The target is the preprotein translocase subunit SecB from Eubacteriales.

Target sequence: MNRSKFQFSNPELEKIEFLVNQNFDEEKYDGIAMQSNIEVQILEGNEALVKLTLSIGNSTDSQPFDICVKMGANFTWDESVKIERAKQLLNINAPAVLLSYIRPIVSSMTNSSKYPTLNIPFIDFTKKES

Starting nanobody, numbered sequentially along the chain: EVQLVESGGGLVQPGGSLRLSCAASGFFLAYYYMHWVRQAPGKGLEWIGRIGIRGSTTYAPSLKSLVTISRDNSKNTLYLQMNSLRAEDTATYYCVRGPSRDLRSPRSHWGQGTTVTVSS

In silico complex, binder last:
Amino acid sequence: MNRSKFQFSNPELEKIEFLVNQNFDEEKYDGIAMQSNIEVQILEGNEALVKLTLSIGNSTDSQPFDICVKMGANFTWDESVKIERAKQLLNINAPAVLLSYIRPIVSSMTNSSKYPTLNIPFIDFTKKES
Amino acid sequence: EVQLVESGGGLVQPGGSLRLSCAASGFFLAYYYMHWVRQAPGKGLEWIGRIGIRGSTTYAPSLKSLVTISRDNSKNTLYLQMNSLRAEDTATYYCVRGPSRDLRSPRSHWGQGTTVTVSS
């Protein structure tokens, strides 16, 4: 197998929260709210720390629960990768990798609840702010 | 895009049973309130019932003993089982995704409907 010039290590779960909204108002409900946030910290050498926070719910009575999962990892790239290319990978490929760790956690949490299992779809990290 | 496609309508004899289907695409059906609504010829819309995100069902009182709403999350499909059909059940039946309180909201999405005719 051919190894990529962009690698990761030390995937870590930093936050996991599942709070059922006991005051859920079904009359206000119009679908699940979902947001993500990416943090990139470039380190010395060809290394960065990238964190993805996925938030489901919006802390209001219009949502059945609030889920927050934060996952981080160290990402490294070969010296032949230009910094501009590396920044693209860190903002697109790195969050996609982190999401692959978050997806089964969310599925497992919701499957253990009184709500249907929530399987997170593909998220397009190439789009800004939607 | 959100799409709802009803099927399973047709001609049925009085006293018979029929199961209508609503195939959903573009969203996870289980995470929305889903409703069945019907319109008899020359009449207004009549709400039949709904299924909530936890699977709980609520029905119009006059239909409660005659209908059952269910869903199959693996097929993303909503069902309406109707029993002891009568001529007055002749109508076009619509599947609706909408808020739990008001189906006339702009946020509601309606299928094209499927027609059930109950006749001897």
């Amino acid at each position: 197998m051919n190894r990529s010039k962009f690698q990761f290590s030390n995937p870590e779960l930093e936050k996991i929260e599942f709070l059922v909204n006991q005051n859920f108002d079904e009359e206000k409900y119009d679908g699940i709210a979902m947001q993500s946030n990416i943090e990139v910290q470039i380190l010395e050498g060809n290394e960065a720390l990238v964190k993805l926070t996925l938030s489901i719910g919006n802390s209001t009575d219009s949502q059945p629960f609030d889920i927050c999962v934060k996952m981080g990892a160290n990402f490294t790239w070969d010296e032949s990768v230009k910094i501009e290319r590396a920044k693209q990978l860190l903002n697109i490929n790195a969050p996609a990798v982190l999401l692959s760790y978050i997806r089964p956690i969310v599925s497992s949490m919701t499957n253990s609840s009184k709500y249907p299992t929530l399987n997170i779809p593909f998220i397009d990290f190439t789009k800004k702010e939607s | 895009e959100v799409q709802l496609v009803e099927s399973g309508g047709g001609l049925v004899q009085p006293g018979g049973s029929l199961r209508l289907s609503c195939a959903a695409s573009g969203f996870f059906l289980a995470y929305y309130y889903m409703h069945w609504v019907r319109q008899a010829p020359g009449k207004g819309l009549e709400w039949i019932g709904r299924i909530g995100i936890r699977g709980s069902t609520t029905y119009a009182p006059s239909l409660k003993s005659l209908v059952t709403i269910s869903r199959d999350n693996s097929k993303n499909t909503l069902y309406l089982q109707m029993n002891s059909l009568r001529a007055e059940d002749t109508a076009t039946y619509y599947c609706v995704r909408g808020p739990s309180r008001d189906l006339r909201s702009p946020r509601s999405h309606w299928g094209q409907g499927t027609t059930v005719t109950v006749s001897s």

All structures and effects on binding described here are computed, not measured.

## Candidate 1

The prediction for binder Ile53 to Leu, in CDR2, is stronger binding. Isoleucine lies against target Phe24, Tyr29, Pro64 and Tyr115, whereas leucine keeps only the tyrosines. The contacts do not explain the gain, although moving the side-chain branch away from the backbone may ease the fit. This candidate becomes the parent, the design on which further substitutions are made.

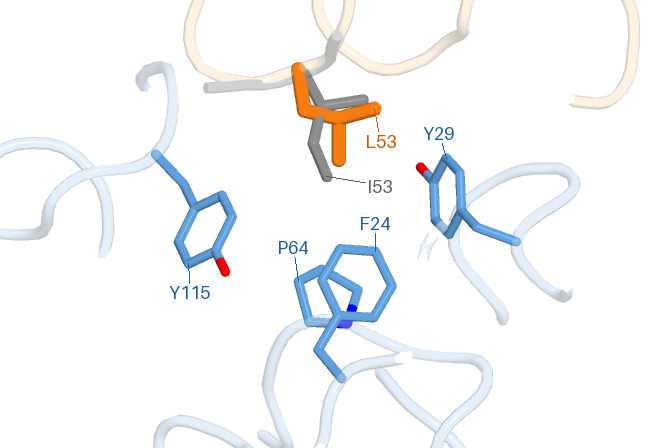
Ile53 to Leu, with the old side chain in gray, the new in orange, and target Phe24, Tyr29, Pro64 and Tyr115 in blue. In every panel, a dashed line is a polar contact in that particular model; the text counts only contacts that most of the models share.

## Candidate 2

With Phe28 to Ile and Tyr33 to Arg, both in CDR1, predicted recognition of the target roughly equals the parent's. Position 28 remains peripheral. Arg33 gives up the ring's packing against target Glu26 and Tyr29, but hydrogen-bonds to the Glu26 backbone and forms a salt bridge with Glu27, perhaps an even exchange. The parent is retained.

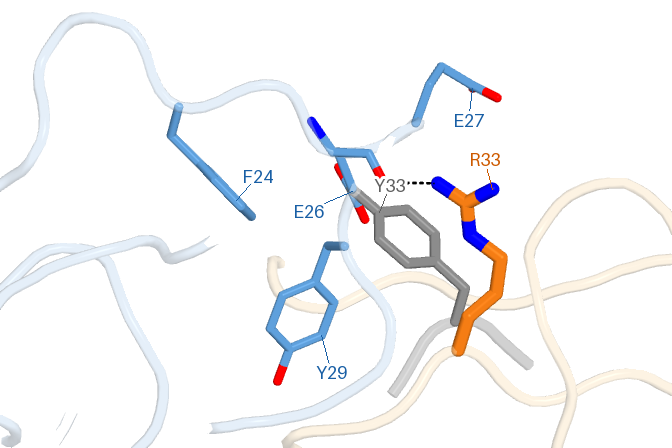
Tyr33 to Arg beside target Glu26, Glu27 and Tyr29.

## Candidate 3

For modelled binding, Phe28 to Arg with Leu53 to Asp is very harmful. The variant cannot be placed reliably on the target. A carboxylate is probably costly where leucine met target Tyr29 and Tyr115, but the two substitutions cannot be separated.

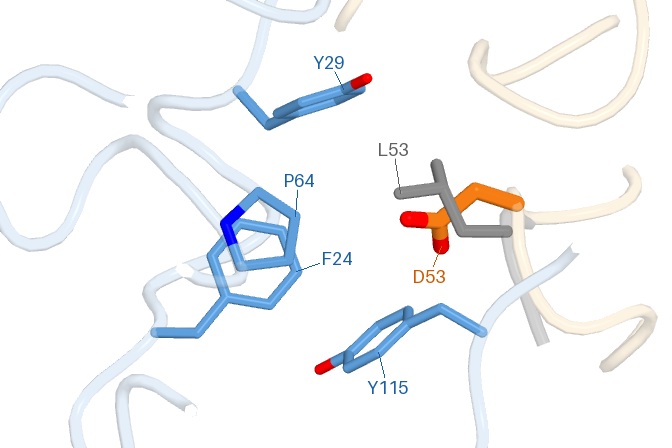
Leu53 to Asp, overlaid on the parent's pose, near target Tyr29 and Tyr115.

## Candidate 4

After Tyr31 to Arg, the binder is predicted to lose much of the parent's affinity. This CDR1 tyrosine nestles among target Ile32, Phe65, Pro116 and Leu118 and hydrogen-bonds to the Pro116 backbone, while its own backbone bonds to target Tyr29. Arginine yields no dependable complex, plausibly because these nonpolar surroundings cannot compensate its charge.

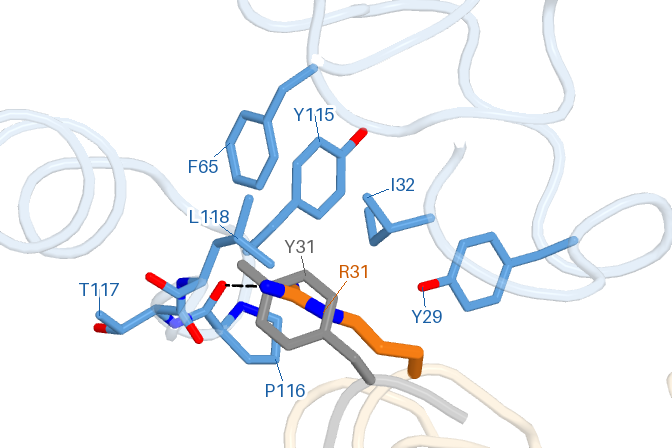
Tyr31 to Arg among target Ile32, Phe65, Pro116 and Leu118.

## Candidate 5

The Arg54 to Gly mutant is expected to bind much as the parent does. Arg54, in CDR2, rests against target Lys114 and Tyr115, bringing like charges together; glycine only grazes the lysine. Lost packing and relieved repulsion may cancel, and the substitution is not kept.

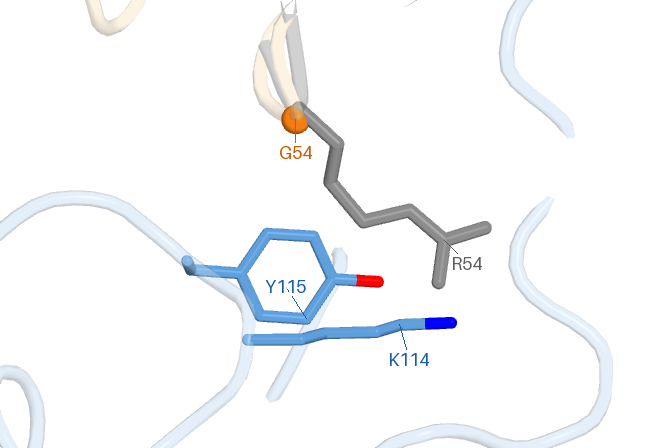
Arg54 to Gly beside target Lys114 and Tyr115.

## Candidate 6

Given Tyr31 to Ile, the variant is expected to fall far short of the parent in binding. No trustworthy arrangement of the complex emerges. Hydrophobicity alone seems insufficient, since isoleucine lacks both the ring's reach and a hydroxyl to offer the backbone of target Pro116.

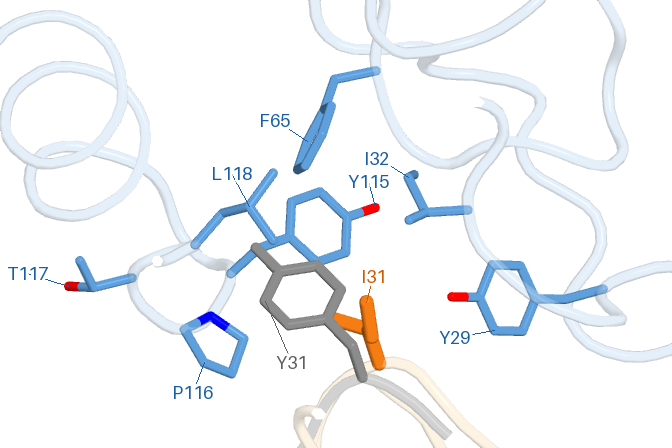
Tyr31 to Ile among target Ile32, Phe65, Pro116 and Leu118.

## Candidate 7

The prediction for Leu53 to Tyr is sharply weaker binding. The binder's placement becomes uncertain, so the new contacts are unknown. Although target Tyr29 and Tyr115 might seem good partners for another ring, the space that leucine occupies beside them is probably too small for one.

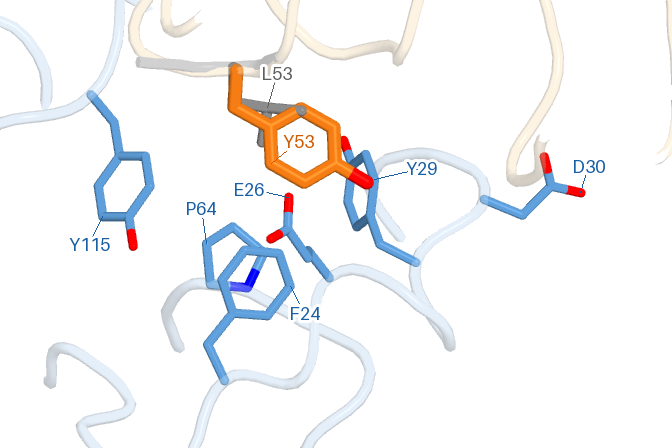
Leu53 to Tyr, overlaid on the parent's pose, near target Phe24, Tyr29, Pro64 and Tyr115.

## Candidate 8

In the Tyr32 to His variant, computed recognition of the target is about equal to the parent's. The CDR1 tyrosine lies over target Gly31, while histidine only brushes Gly31 and Tyr29. That packing apparently contributes little, and the parent stays unchanged.

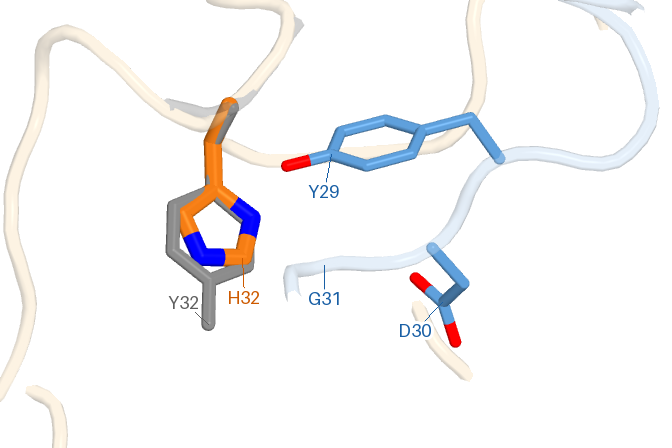
Tyr32 to His beside target Tyr29, Asp30 and Gly31.

## Candidate 9

For predicted binding, Tyr31 to Trp with Arg50 to His is harmful. Tryptophan preserves the tyrosine's packing, adds target Tyr115, and hydrogen-bonds to the backbone of Thr117 instead of Pro116. In CDR2, His50 loses the arginine's salt bridges to target Glu26 and Glu27 and makes no lasting contact. Losing this charge pairing may explain the decline, though the bulkier ring could contribute.

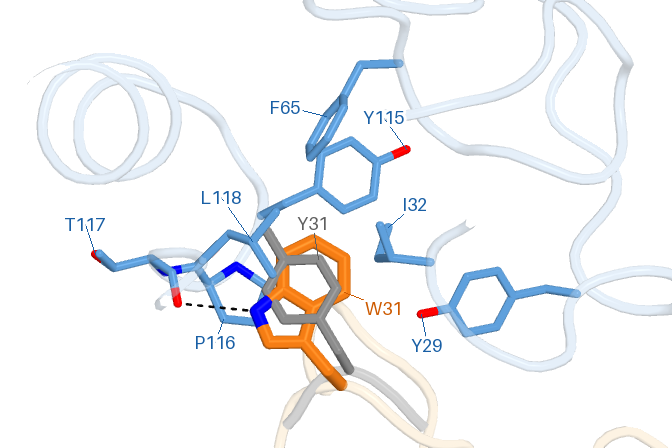
Tyr31 to Trp among target Ile32, Phe65, Tyr115, Pro116 and Thr117.

## Candidate 10

After Tyr31 to Val and Leu53 to Val, the binder shows a large computed loss of affinity relative to the parent. The model settles on no reliable binding mode. Valine is probably too short to span target Ile32, Phe65 and Leu118 from position 31, and may also withdraw from target Tyr29 and Tyr115 at position 53. The share of each is unresolved.

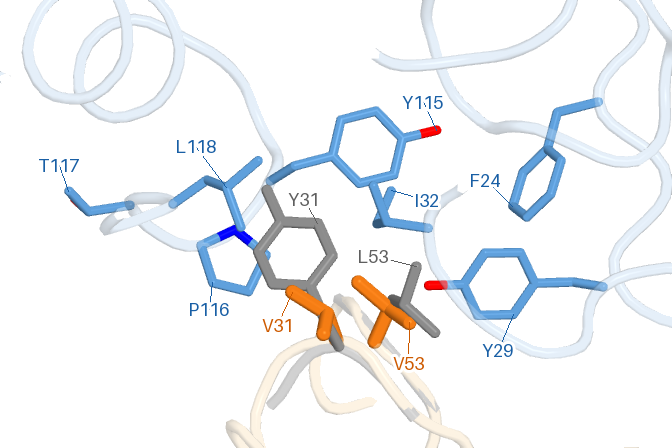
Tyr31 to Val and Leu53 to Val, overlaid on the parent's pose, near target Tyr29, Ile32, Tyr115 and Leu118.

## Candidate 11

The mutant combining Tyr31 to Trp and Tyr33 to Asn is predicted to bind less avidly than the parent. Tryptophan extends the packing to target Pro64, Tyr115 and Thr117, again shifting a hydrogen bond to the Thr117 backbone. Asn33 bonds to the backbone of target Glu26 but loses the ring's contact with Glu26 and Tyr29. Broader contact at position 31 thus does not ensure a better design.

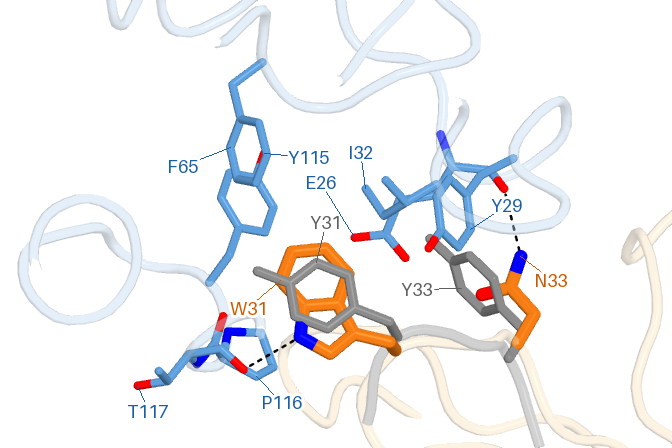
Tyr31 to Trp and Tyr33 to Asn near target Glu26, Tyr29, Tyr115 and Thr117.

## Candidate 12

Given Ala30 to Ile, binding is expected to fall well below the parent's. This CDR1 alanine sits directly against target Pro116, and with isoleucine the complex is no longer modelled with confidence. A branched side chain may crowd the proline and displace the binder's neighbouring Tyr31.

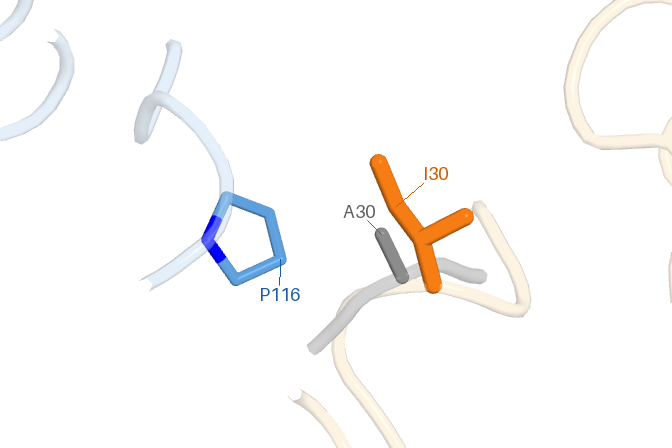
Ala30 to Ile beside target Pro116.

## Candidate 13

The prediction for Ser100 to Tyr, in CDR3, is much stronger binding. The serine's hydrogen bond to target Glu27 gives way to packing across Glu26 and Glu27, and binder Arg101 gains a salt bridge to Glu27. Glutamate offers methylene groups as well as charge, so the ring may cover that surface while helping to position the carboxylate for the arginine. This candidate becomes the parent.

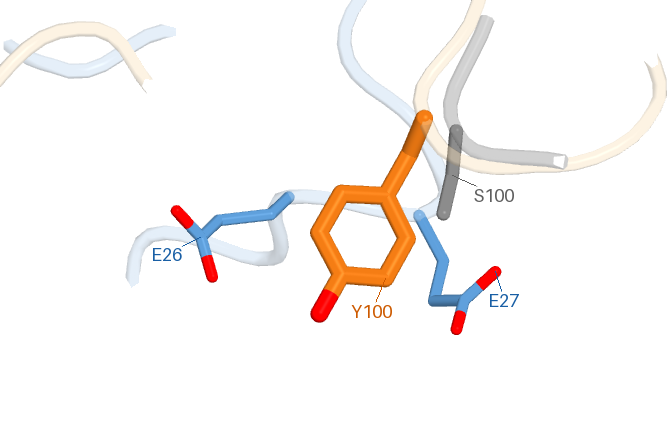
Ser100 to Tyr beside target Glu26 and Glu27.

## Candidate 14

With Tyr32 to Phe and Leu53 to Asn, predicted recognition is far poorer than in the new parent. No convincing docked structure results. Parental Leu53 touches target Phe24, Tyr29 and Tyr115, an unpromising setting for a polar amide. Since position 32 tolerates histidine, asparagine is the likelier cause, though it is not tested alone.

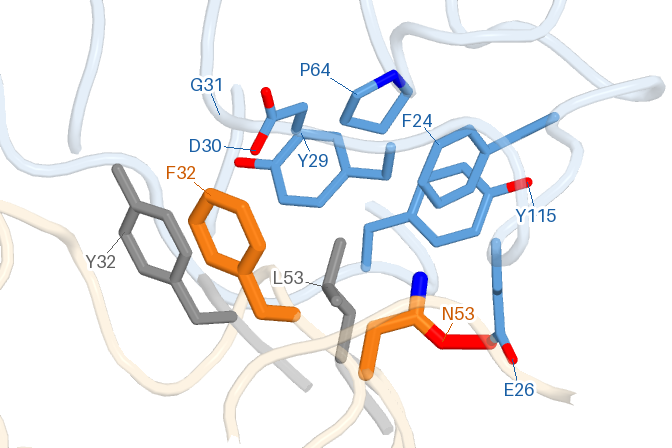
Leu53 to Asn and Tyr32 to Phe near target Phe24, Tyr29, Gly31 and Tyr115.

## Candidate 15

For modelled binding, Phe28 to Gln with Arg54 to Asp is beneficial. Phenylalanine only skims target Leu118, whereas glutamine hydrogen-bonds to the backbones of Thr117 and Asn119 and lies against Asn119. Asp54 loses contact with target Tyr115 but stays against Lys114, now with the opposite charge. Either the new bonds or the relieved repulsion could account for the gain, and both substitutions pass into the parent.

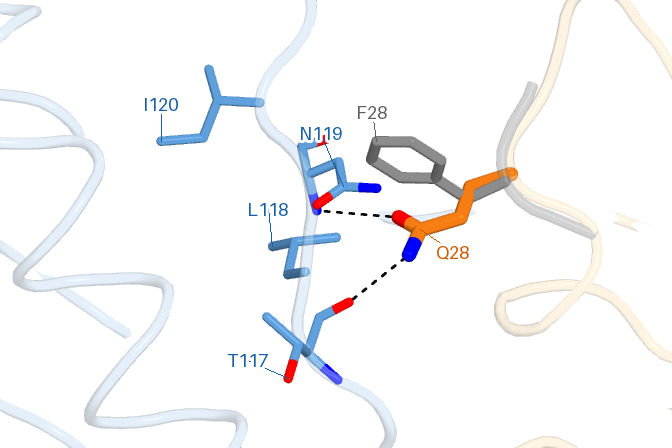
Phe28 to Gln beside target Thr117, Leu118 and Asn119.

## Candidate 16

After Tyr33 to Asn alone, the binder is predicted to lose affinity relative to the parent. Asparagine still hydrogen-bonds to target Glu26, but the packing against Glu26 and Tyr29 disappears, and binder Tyr100 also loses its hold on Glu26. New contacts from binder Arg50 to target Glu26 and binder Leu53 to target Phe24 do not compensate, suggesting that the tyrosine's bulk matters beyond its hydrogen bond.

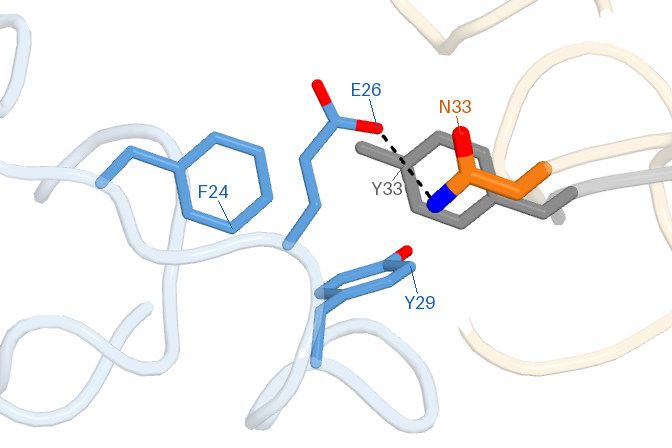
Tyr33 to Asn beside target Phe24, Glu26 and Tyr29.

## Candidate 17

The Tyr31 to Ile mutant of the current parent is expected to bind far less avidly. Here the complex can be interpreted: isoleucine keeps the backbone hydrogen bond to target Tyr29 and touches Ile32 and Leu118, but loses Phe65 and both the packing and the hydrogen bond with Pro116. Improvements elsewhere apparently cannot replace these interactions.

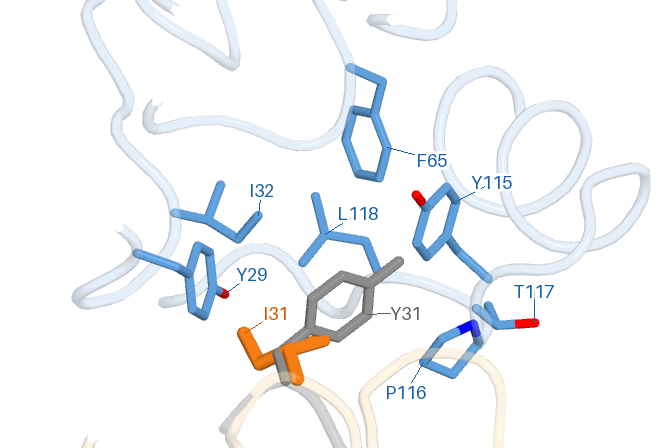
Tyr31 to Ile among target Tyr29, Ile32, Phe65, Pro116 and Leu118.

## The resulting design

Candidate 15 is the best of the series and is predicted to bind far better than the starting nanobody, with a confidently modelled interface. It carries Phe28 to Gln, Ile53 to Leu, Arg54 to Asp and Ser100 to Tyr.

Final sequence: EVQLVESGGGLVQPGGSLRLSCAASGFQLAYYYMHWVRQAPGKGLEWIGRIGLDGSTTYAPSLKSLVTISRDNSKNTLYLQMNSLRAEDTATYYCVRGPYRDLRSPRSHWGQGTTVTVSS

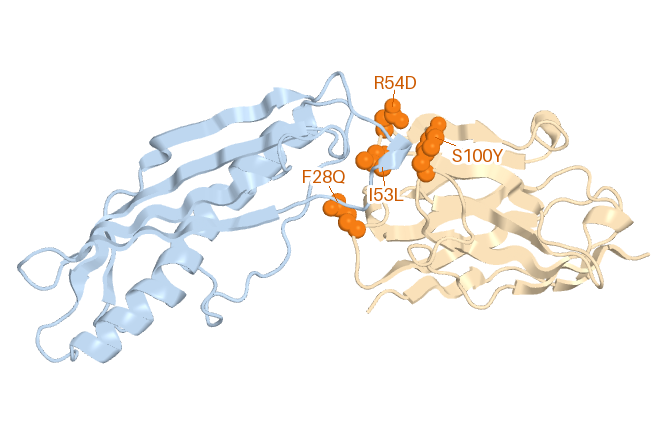
The final complex, with the target in pale blue, the binder in pale orange, and side chains that differ from the start as orange spheres.

The predictions favor a binder anchored by Tyr31, whose ring meets a hydrophobic patch on the target while its hydroxyl can reach the backbone. Nearby, they favor a small residue at position 30 and leucine at 53, against target Tyr29 and Tyr115. The acidic stretch of the target appears to reward packing as well as charge: binder Tyr33 and Tyr100 lie against Glu26, Tyr100 and Arg101 engage Glu27, and Arg107 rests on Asp30. At the margin, glutamine at 28 and aspartate at 54 are favored as a pair, offering hydrogen bonds to the target backbone and a charge suited to target Lys114.

The predictions argue against arginine or aliphatic residues at position 31, added bulk at 30, a ring at 53 and a short amide at 33. Tryptophan at 31, histidine at 50, and valine or small polar residues at 53 also appear only in poorer candidates, but always beside another substitution, so the case against them is less certain.